# Fitting a minibinder to a helix and a strand edge

An exposed strand edge offers backbone hydrogen bonds that demand precise alignment, while a helix offers side chains that need partners of suitable shape and polarity. This site on the iron-only hydrogenase system regulator from Thermococci presents both to a 76-residue minibinder.

Target sequence: MKIIELDIKLPYNKRGKVLNELCNRVKGKIKDIHFLPPTTMGISEIRMEVEVDNTQKLIADLKKIIKDGKISFKVLTEA

Starting binder: SISKEEGAIRRFSAREDREGRLSPSDKDLVRFALRQARAHPPGRGNLRPLSPAQRKRATKILSGVLEFQEREEAAQ

In silico complex, binder last:
Amino acid sequence: MKIIELDIKLPYNKRGKVLNELCNRVKGKIKDIHFLPPTTMGISEIRMEVEVDNTQKLIADLKKIIKDGKISFKVLTEA
Amino acid sequence: SISKEEGAIRRFSAREDREGRLSPSDKDLVRFALRQARAHPPGRGNLRPLSPAQRKRATKILSGVLEFQEREEAAQ
């Protein structure tokens, strides 16, 4: 089980859907969430820390949801 | 200045409170989330002091806020 930092850049109108899907998959394991100021051209950014068992599965699932955006992550700690 | 997310959180929570859908503990979670929603370095957890149950509730509230904000923006 790892704590990862997700950095999600996506169209402004997709933020609620992405957060809802993340909540459904990780529930109470979201440790931190920040809404960063929008970048140019209506691109929003959400940065969060999540506790996850299978990082690759989570990222793959999110990439299917965020087709018009970018997702990156880094491992902060292994718990 | 107040971010768009902060404004949306305030408007959403005012509506939900008016309609009786926010408990006192929900309001505390919203206030906590507002203080932490401003963009700053990672690791300043707006959810870290919360129990797992509180984190689950707080994130459901936040996802509702974002959906509300999106509907407001679409209606304008």

All structures and binding outcomes here are computed, and none has been measured. Each design in this ranked series is compared with the template, the best design so far. Residues belong to the binder unless labelled as the target's.

## Design 1: P to G at position 42, E to R at 70

Problem: Loop residue P42 grazes target R47. In helix 3, E70 touches target N13 and hydrogen-bonds to the backbone of target R15 and G16. How do the replacements fare?

Solution: The design is predicted to bind more weakly. No reliable pose emerges to explain why, and the starting binder remains the template.

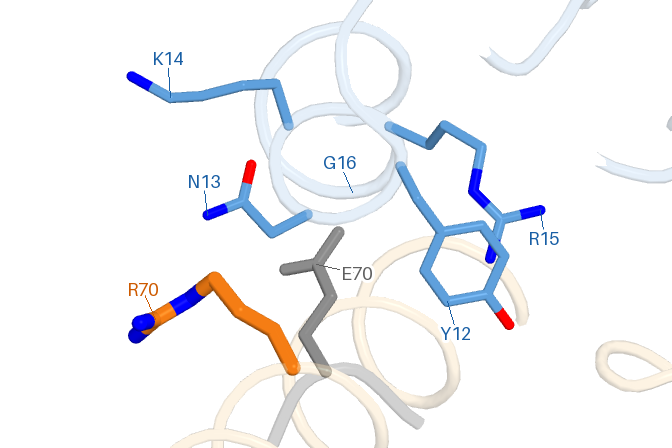
E to R at position 70 beside target N13, R15 and G16, with the old side chain gray, the new one orange and target residues blue. Dashes in these pictures mark polar contacts in a single prediction; only those that persist from model to model count as bonds in the text.

## Design 2: K to Q at position 56, E to R at 70

Problem: K56, in helix 3, skims target K27 and G28. What if it changes along with E70, the partner of target N13, R15 and G16?

Solution: A large predicted gain makes this the template. Q56 rests against target K27, while R70 keeps only the contact with target N13. Removing a positive charge near lysine may ease repulsion, though neither replacement is tested alone.

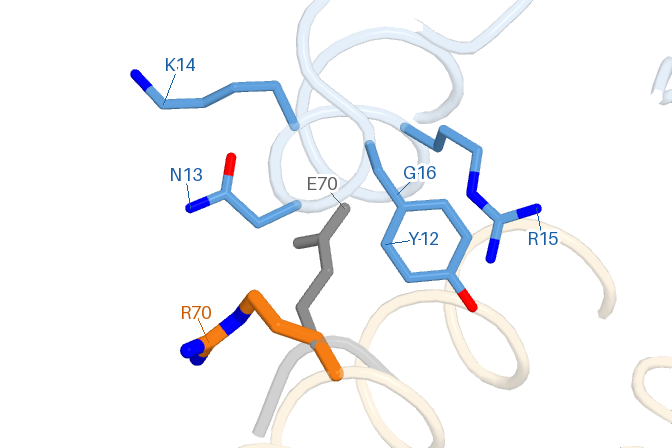
E to R at position 70, with target Y12 through G16.

## Design 3: P to R at position 42, S to N at 63

Problem: In this template P42 brushes target H34, and S63 in helix 3 nestles against target L19 and N20. What do larger side chains do?

Solution: Predicted binding is far worse, with no dependable pose, so the template stays. Asparagine may crowd the target helix, but the loop replacement could also contribute.

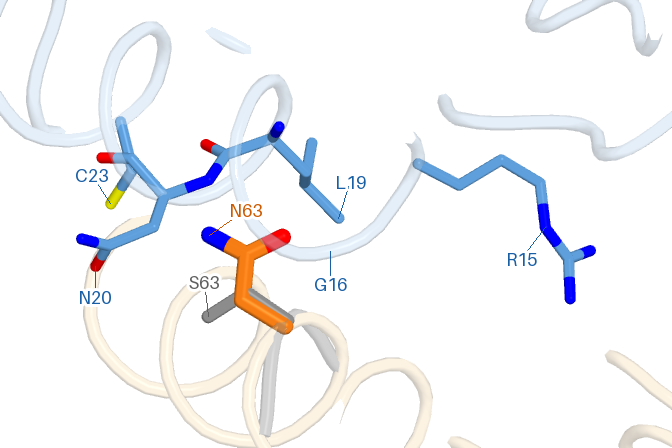
S to N at position 63, overlaid on the template's pose near target L19 and N20.

## Design 4: P to N at position 42, L to Q at 47

Problem: P42 lies at the fringe of target H34. Loop residue L47 contacts target I30, K31 and I33, pairing backbones with target K31. How do two amides compare?

Solution: They bring a large predicted loss and are dropped. No convincing complex forms, perhaps because polar glutamine is a poor partner for the target's isoleucines.

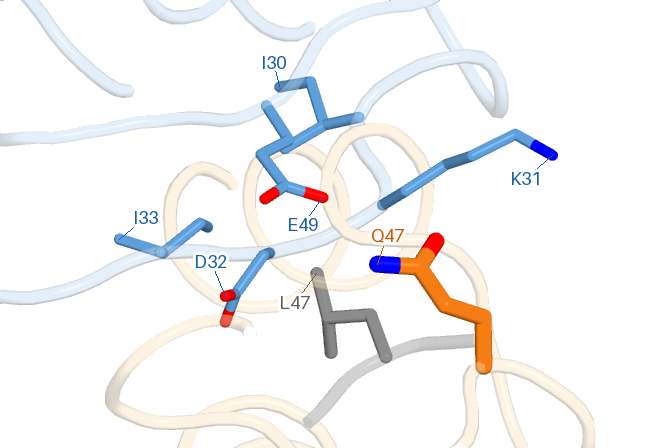
L to Q at position 47, overlaid on the template's pose beside target I30, K31 and I33.

## Design 5: K to V at position 4, S to N at 63

Problem: K4, in helix 1, hardly reaches target Y12, while S63 meets target L19 and N20. What does this pairing do?

Solution: It is predicted to bind much more weakly, lacks a reliable pose and is set aside. Two losses now share N63, suggesting limited room there without proving it.

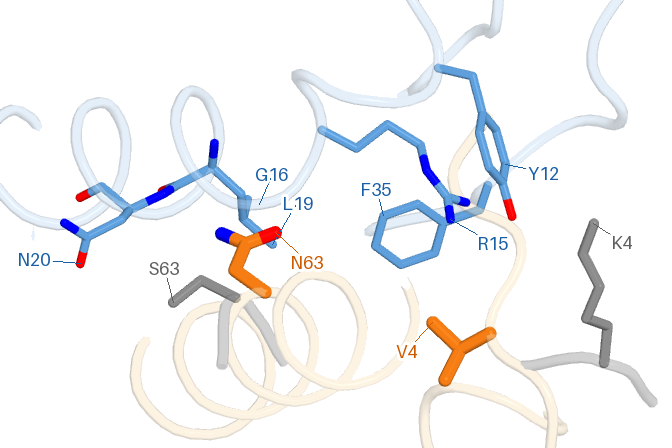
S to N at position 63 and K to V at 4, overlaid on the template's pose near target Y12, L19 and N20.

## Design 6: K to H at position 60, E to A at 67

Problem: On helix 3, K60 hydrogen-bonds to target N20 and N24 and leans on target C23. E67 grazes target G16 and K17. What follows from shortening both?

Solution: The pair is predicted to be severely damaging, so the template holds. The pose is uncertain, but histidine plausibly lacks lysine's reach to both asparagines.

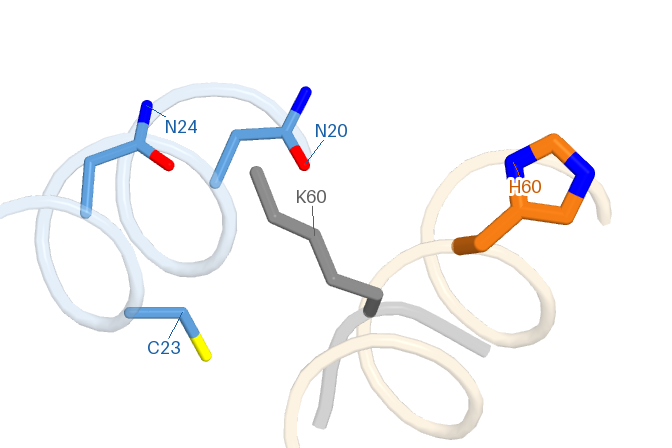
K to H at position 60, with target N20, C23 and N24.

## Design 7: G to D at position 45, L to Y at 66

Problem: G45, in the binder's strand, hydrogen-bonds through its backbone to target D32. L66, in helix 3, sits against target R15, G16 and F35. How is added bulk received?

Solution: The design is predicted to bind far worse and is discarded. With no trustworthy pose, either explanation stays open: aspartate may repel target D32, or tyrosine may overfill leucine's space.

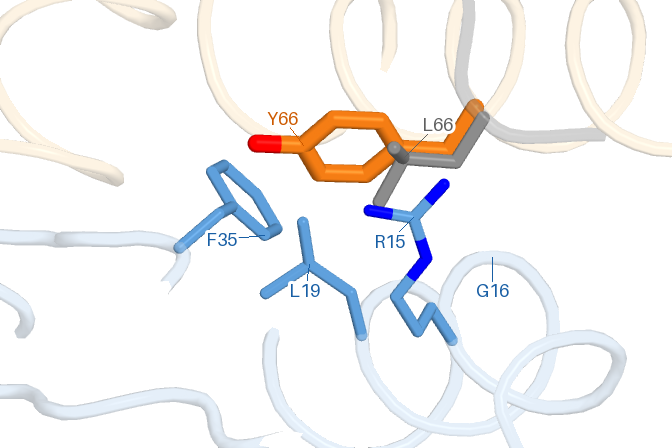
L to Y at position 66, overlaid on the template's pose near target R15, G16 and F35.

## Design 8: E to D at position 5, R to P at 44

Problem: E5, in helix 1, forms a salt bridge with target R15, and strand residue R44 brushes target D32 and H34. What happens on replacing both?

Solution: The predicted loss is large, the pose unresolved and the template unchanged. Proline lacks an amide hydrogen and may distort the strand, while aspartate may fall short of target R15.

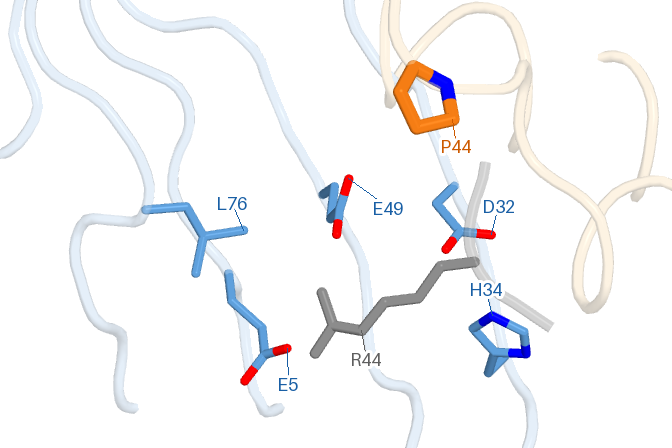
R to P at position 44, overlaid on the template's pose beside target D32 and H34.

## Design 9: G to L at position 43, G to N at 45

Problem: The backbones of loop residue G43 and strand residue G45 hydrogen-bond to target H34 and D32, respectively. What if both acquire side chains?

Solution: This design is predicted to bind much more tightly and becomes the template. L43 touches target F35 and pairs backbones with it, N45 pairs with the backbone of target I33, and P42 now meets target P37. Together, the replacements probably improve alignment along the strand edge.

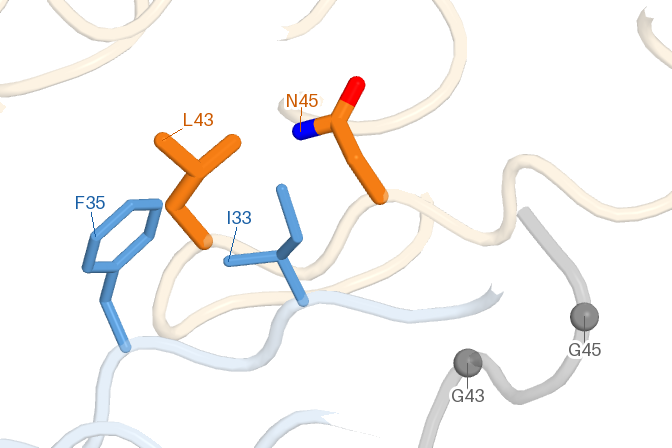
G to L at position 43 and G to N at 45 near target I33 and F35, with the old binder overlaid on the new pose.

## Design 10: E to L at position 5, P to S at 42, L to G at 43

Problem: E5 pairs its charge with target R15, P42 touches target P37, and L43 lies along target F35. Where does changing all three lead?

Solution: It leads to a predicted gain, and all three carry forward. L5 contacts target F35, the S42 backbone hydrogen-bonds to target H34, and R44 settles against target D32. G43 keeps the backbone bond to target F35, so that pairing apparently needs no leucine.

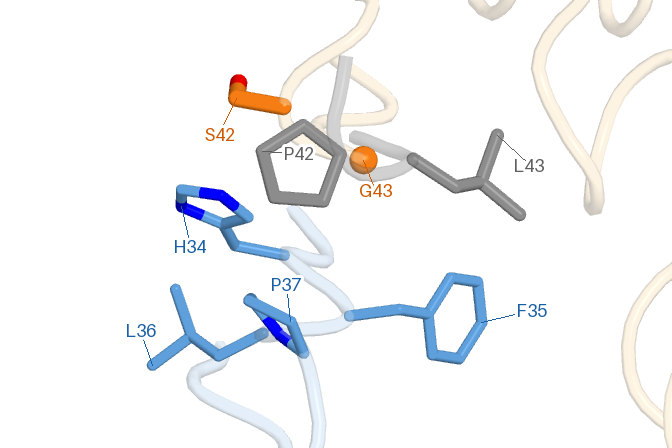
P to S at position 42 and L to G at 43, with target H34, F35 and P37.

## Design 11: V to L at position 30, N to T at 45

Problem: V30, in helix 2, has no consistent target contact, while N45 pairs backbones with target I33. Do these side chains matter?

Solution: The replacements are predicted to be tolerated without benefit, so the template stays. L30 still lacks a steady partner, and T45 keeps the bond, presumably because it involves only backbone atoms.

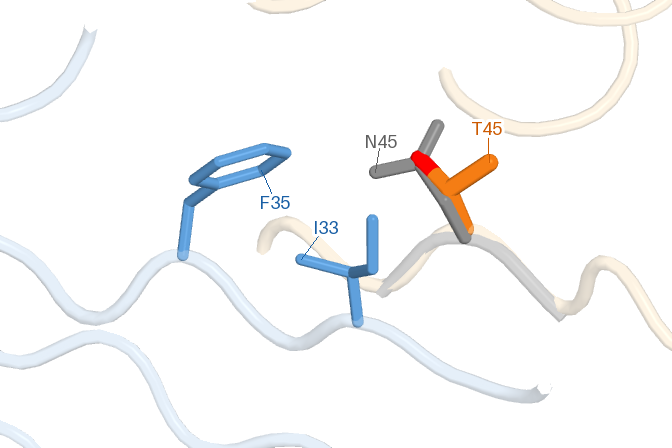
N to T at position 45, with target I33 and F35.

## Design 12: P to E at position 52, Q to I at 69

Problem: In helix 3, P52 skims target G28 and Q69 hydrogen-bonds to target R15. How do glutamate and isoleucine serve?

Solution: Far weaker predicted binding rules the pair out. No reliable pose appears, but isoleucine cannot make glutamine's hydrogen bond, and losing proline might alter the helix's start.

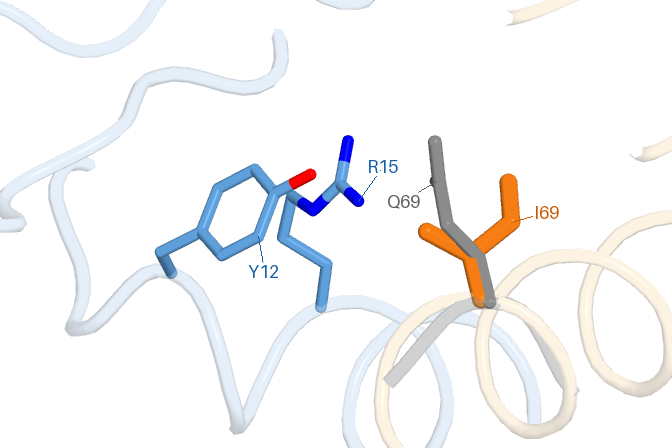
Q to I at position 69, overlaid on the template's pose near target Y12 and R15.

## Design 13: E to M at position 67, R to E at 70

Problem: E67 touches target G16, and R70 touches target N13. What comes of removing one charge and reversing the other?

Solution: Predicted binding is about the same, and the template is retained. M67 contacts target G16 and K17, while E70 still meets target N13. That neutral partner seems to accept either charge.

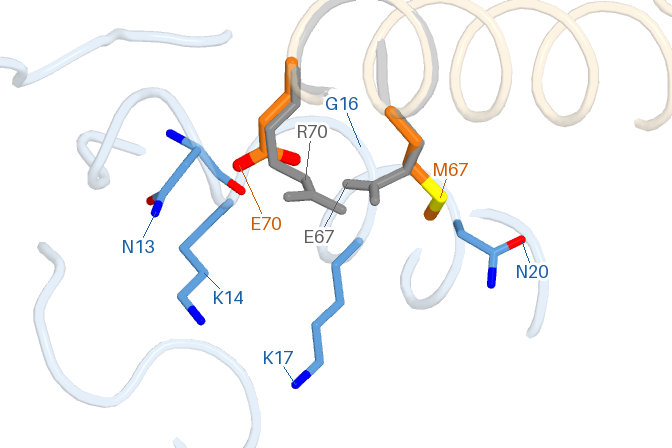
E to M at position 67 and R to E at 70, with target N13, G16 and K17.

## Design 14: L to E at position 5, Q to Y at 56

Problem: L5 rests on target F35, and Q56 on target K27. How do an acid and an aromatic ring compare?

Solution: The design is predicted to bind about equally well, leaving the template in place. E5 has no steady contact, while Y56 reaches target C23 and K27. The effects may cancel, or both may be small.

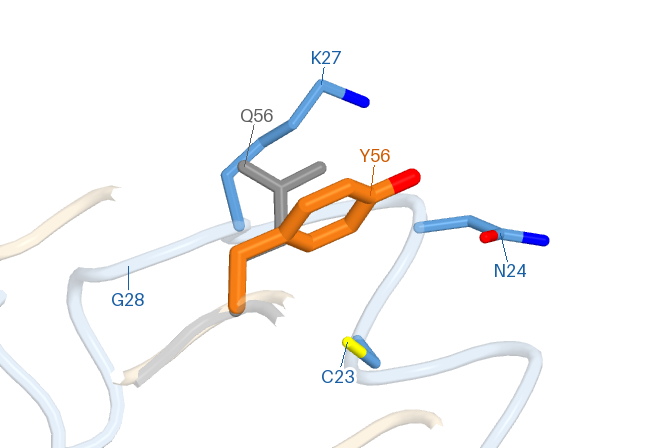
Q to Y at position 56, with target C23 and K27.

## Design 15: L to M at position 47, Q to D at 56

Problem: L47 contacts target K31 and I33, pairing backbones with the former, and Q56 meets target K27. What do methionine and aspartate do here?

Solution: A large predicted loss means neither is kept. The binder shifts, leaving M47 grazing target H34 and D56 without a steady partner. S42, R48 and R55 lose their bonds to target H34, D32 and G28, respectively. Leucine's branched shape may help seat the loop, though either replacement could be responsible.

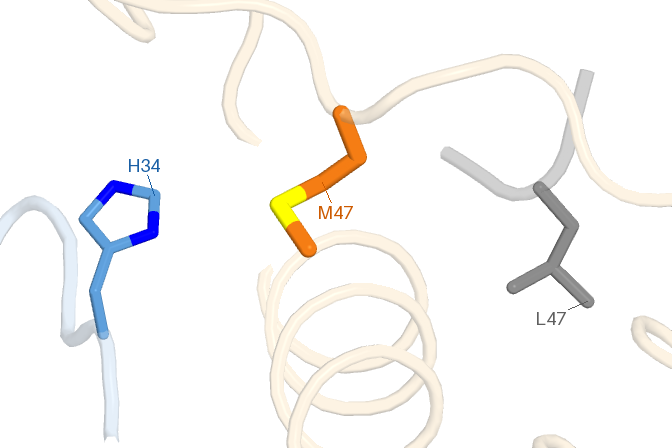
L to M at position 47 near target H34, with the old binder overlaid on the new pose.

## Design 16: R to N at position 48, R to Q at 55, Q to S at 56

Problem: Loop residue R48 pairs backbones with target K31 and forms salt bridges with target D32 and E49. In helix 3, R55 hydrogen-bonds to the backbone of target G28, and Q56 touches target K27. What if all three shrink?

Solution: The design is predicted to bind far more weakly and is not adopted. Its pose is unresolved, but losing arginine's charge beside two target acids is a plausible cost.

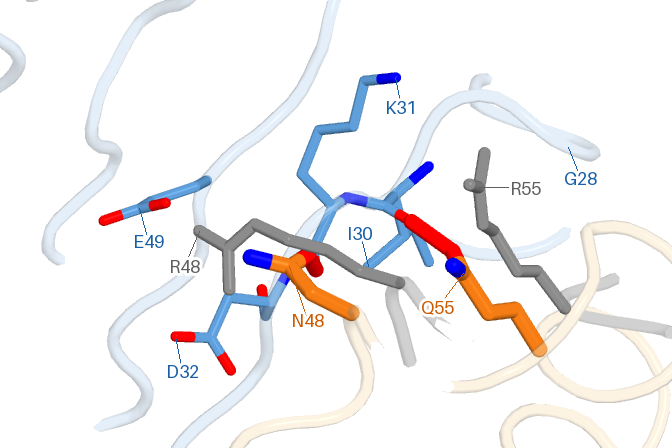
R to N at position 48 and R to Q at 55, with target G28, K31, D32 and E49.

## Design 17: E to L at position 19, E to M at 67, Q to L at 69

Problem: E19, in helix 1, has no regular target partner, E67 touches target G16, and Q69 hydrogen-bonds to target R15. How do three nonpolar replacements fare?

Solution: They are predicted to be highly damaging, give no dependable pose and are dropped. M67 appears in a tolerated design, so suspicion falls on the lost Q69 hydrogen bond, although L19 could disturb the binder itself.

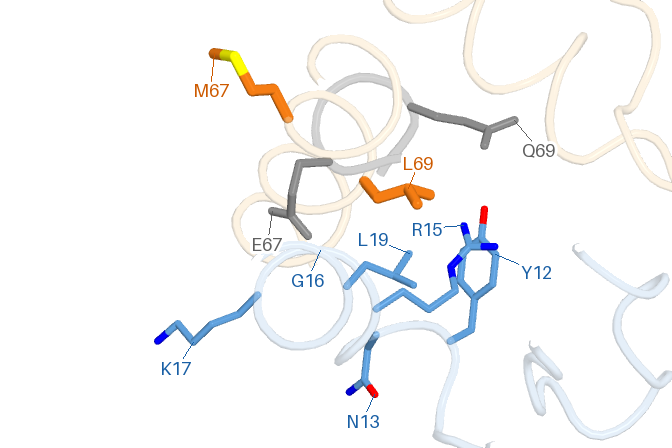
E to M at position 67 and Q to L at 69, with target R15, G16 and K17.

## What this target wants from a binder

Design 10 is the overall best, with a confidently modelled interface and far better predicted binding than the start. It differs from the start in carrying L5, S42, N45, Q56 and R70.

Final sequence: SISKLEGAIRRFSAREDREGRLSPSDKDLVRFALRQARAHPSGRNNLRPLSPAQRQRATKILSGVLEFQRREEAAQ

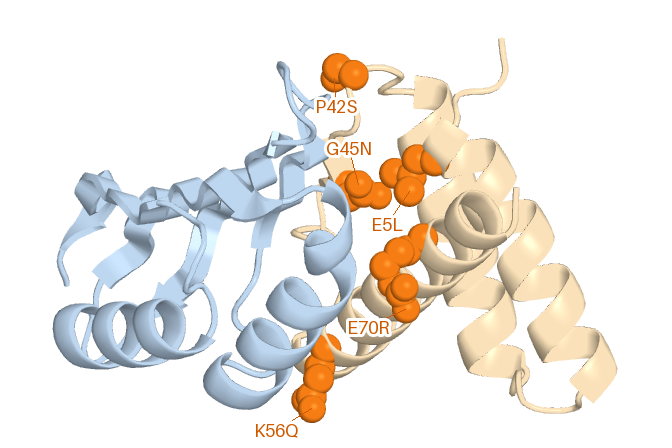
The whole final complex, with the target pale blue, the binder pale orange and side chains that differ from the start as orange spheres.

Along the target's strand, the predictions favor backbone hydrogen bonds from positions 42, 43, 45, 47 and 48. Glycine or leucine can serve at 43, and asparagine or threonine at 45. Side chains seem more important at L47, against target I33, and R48, beside target D32 and E49.

Along the target's helix, they favor long hydrogen-bonding side chains at K60 and Q69, compact ones at T59 and S63, and leucine at 66. R55 holds the backbone of the adjoining target loop, and neutral glutamine or tyrosine suits 56. Positions 5, 67 and 70 appear more forgiving.

Because the replacements come in groups, the cautions are inferences. The predictions argue against proline in the strand, extra bulk at 63 or 66, acids at 45 or 56, nonpolar residues at 69, and giving up L47, R48 or K60.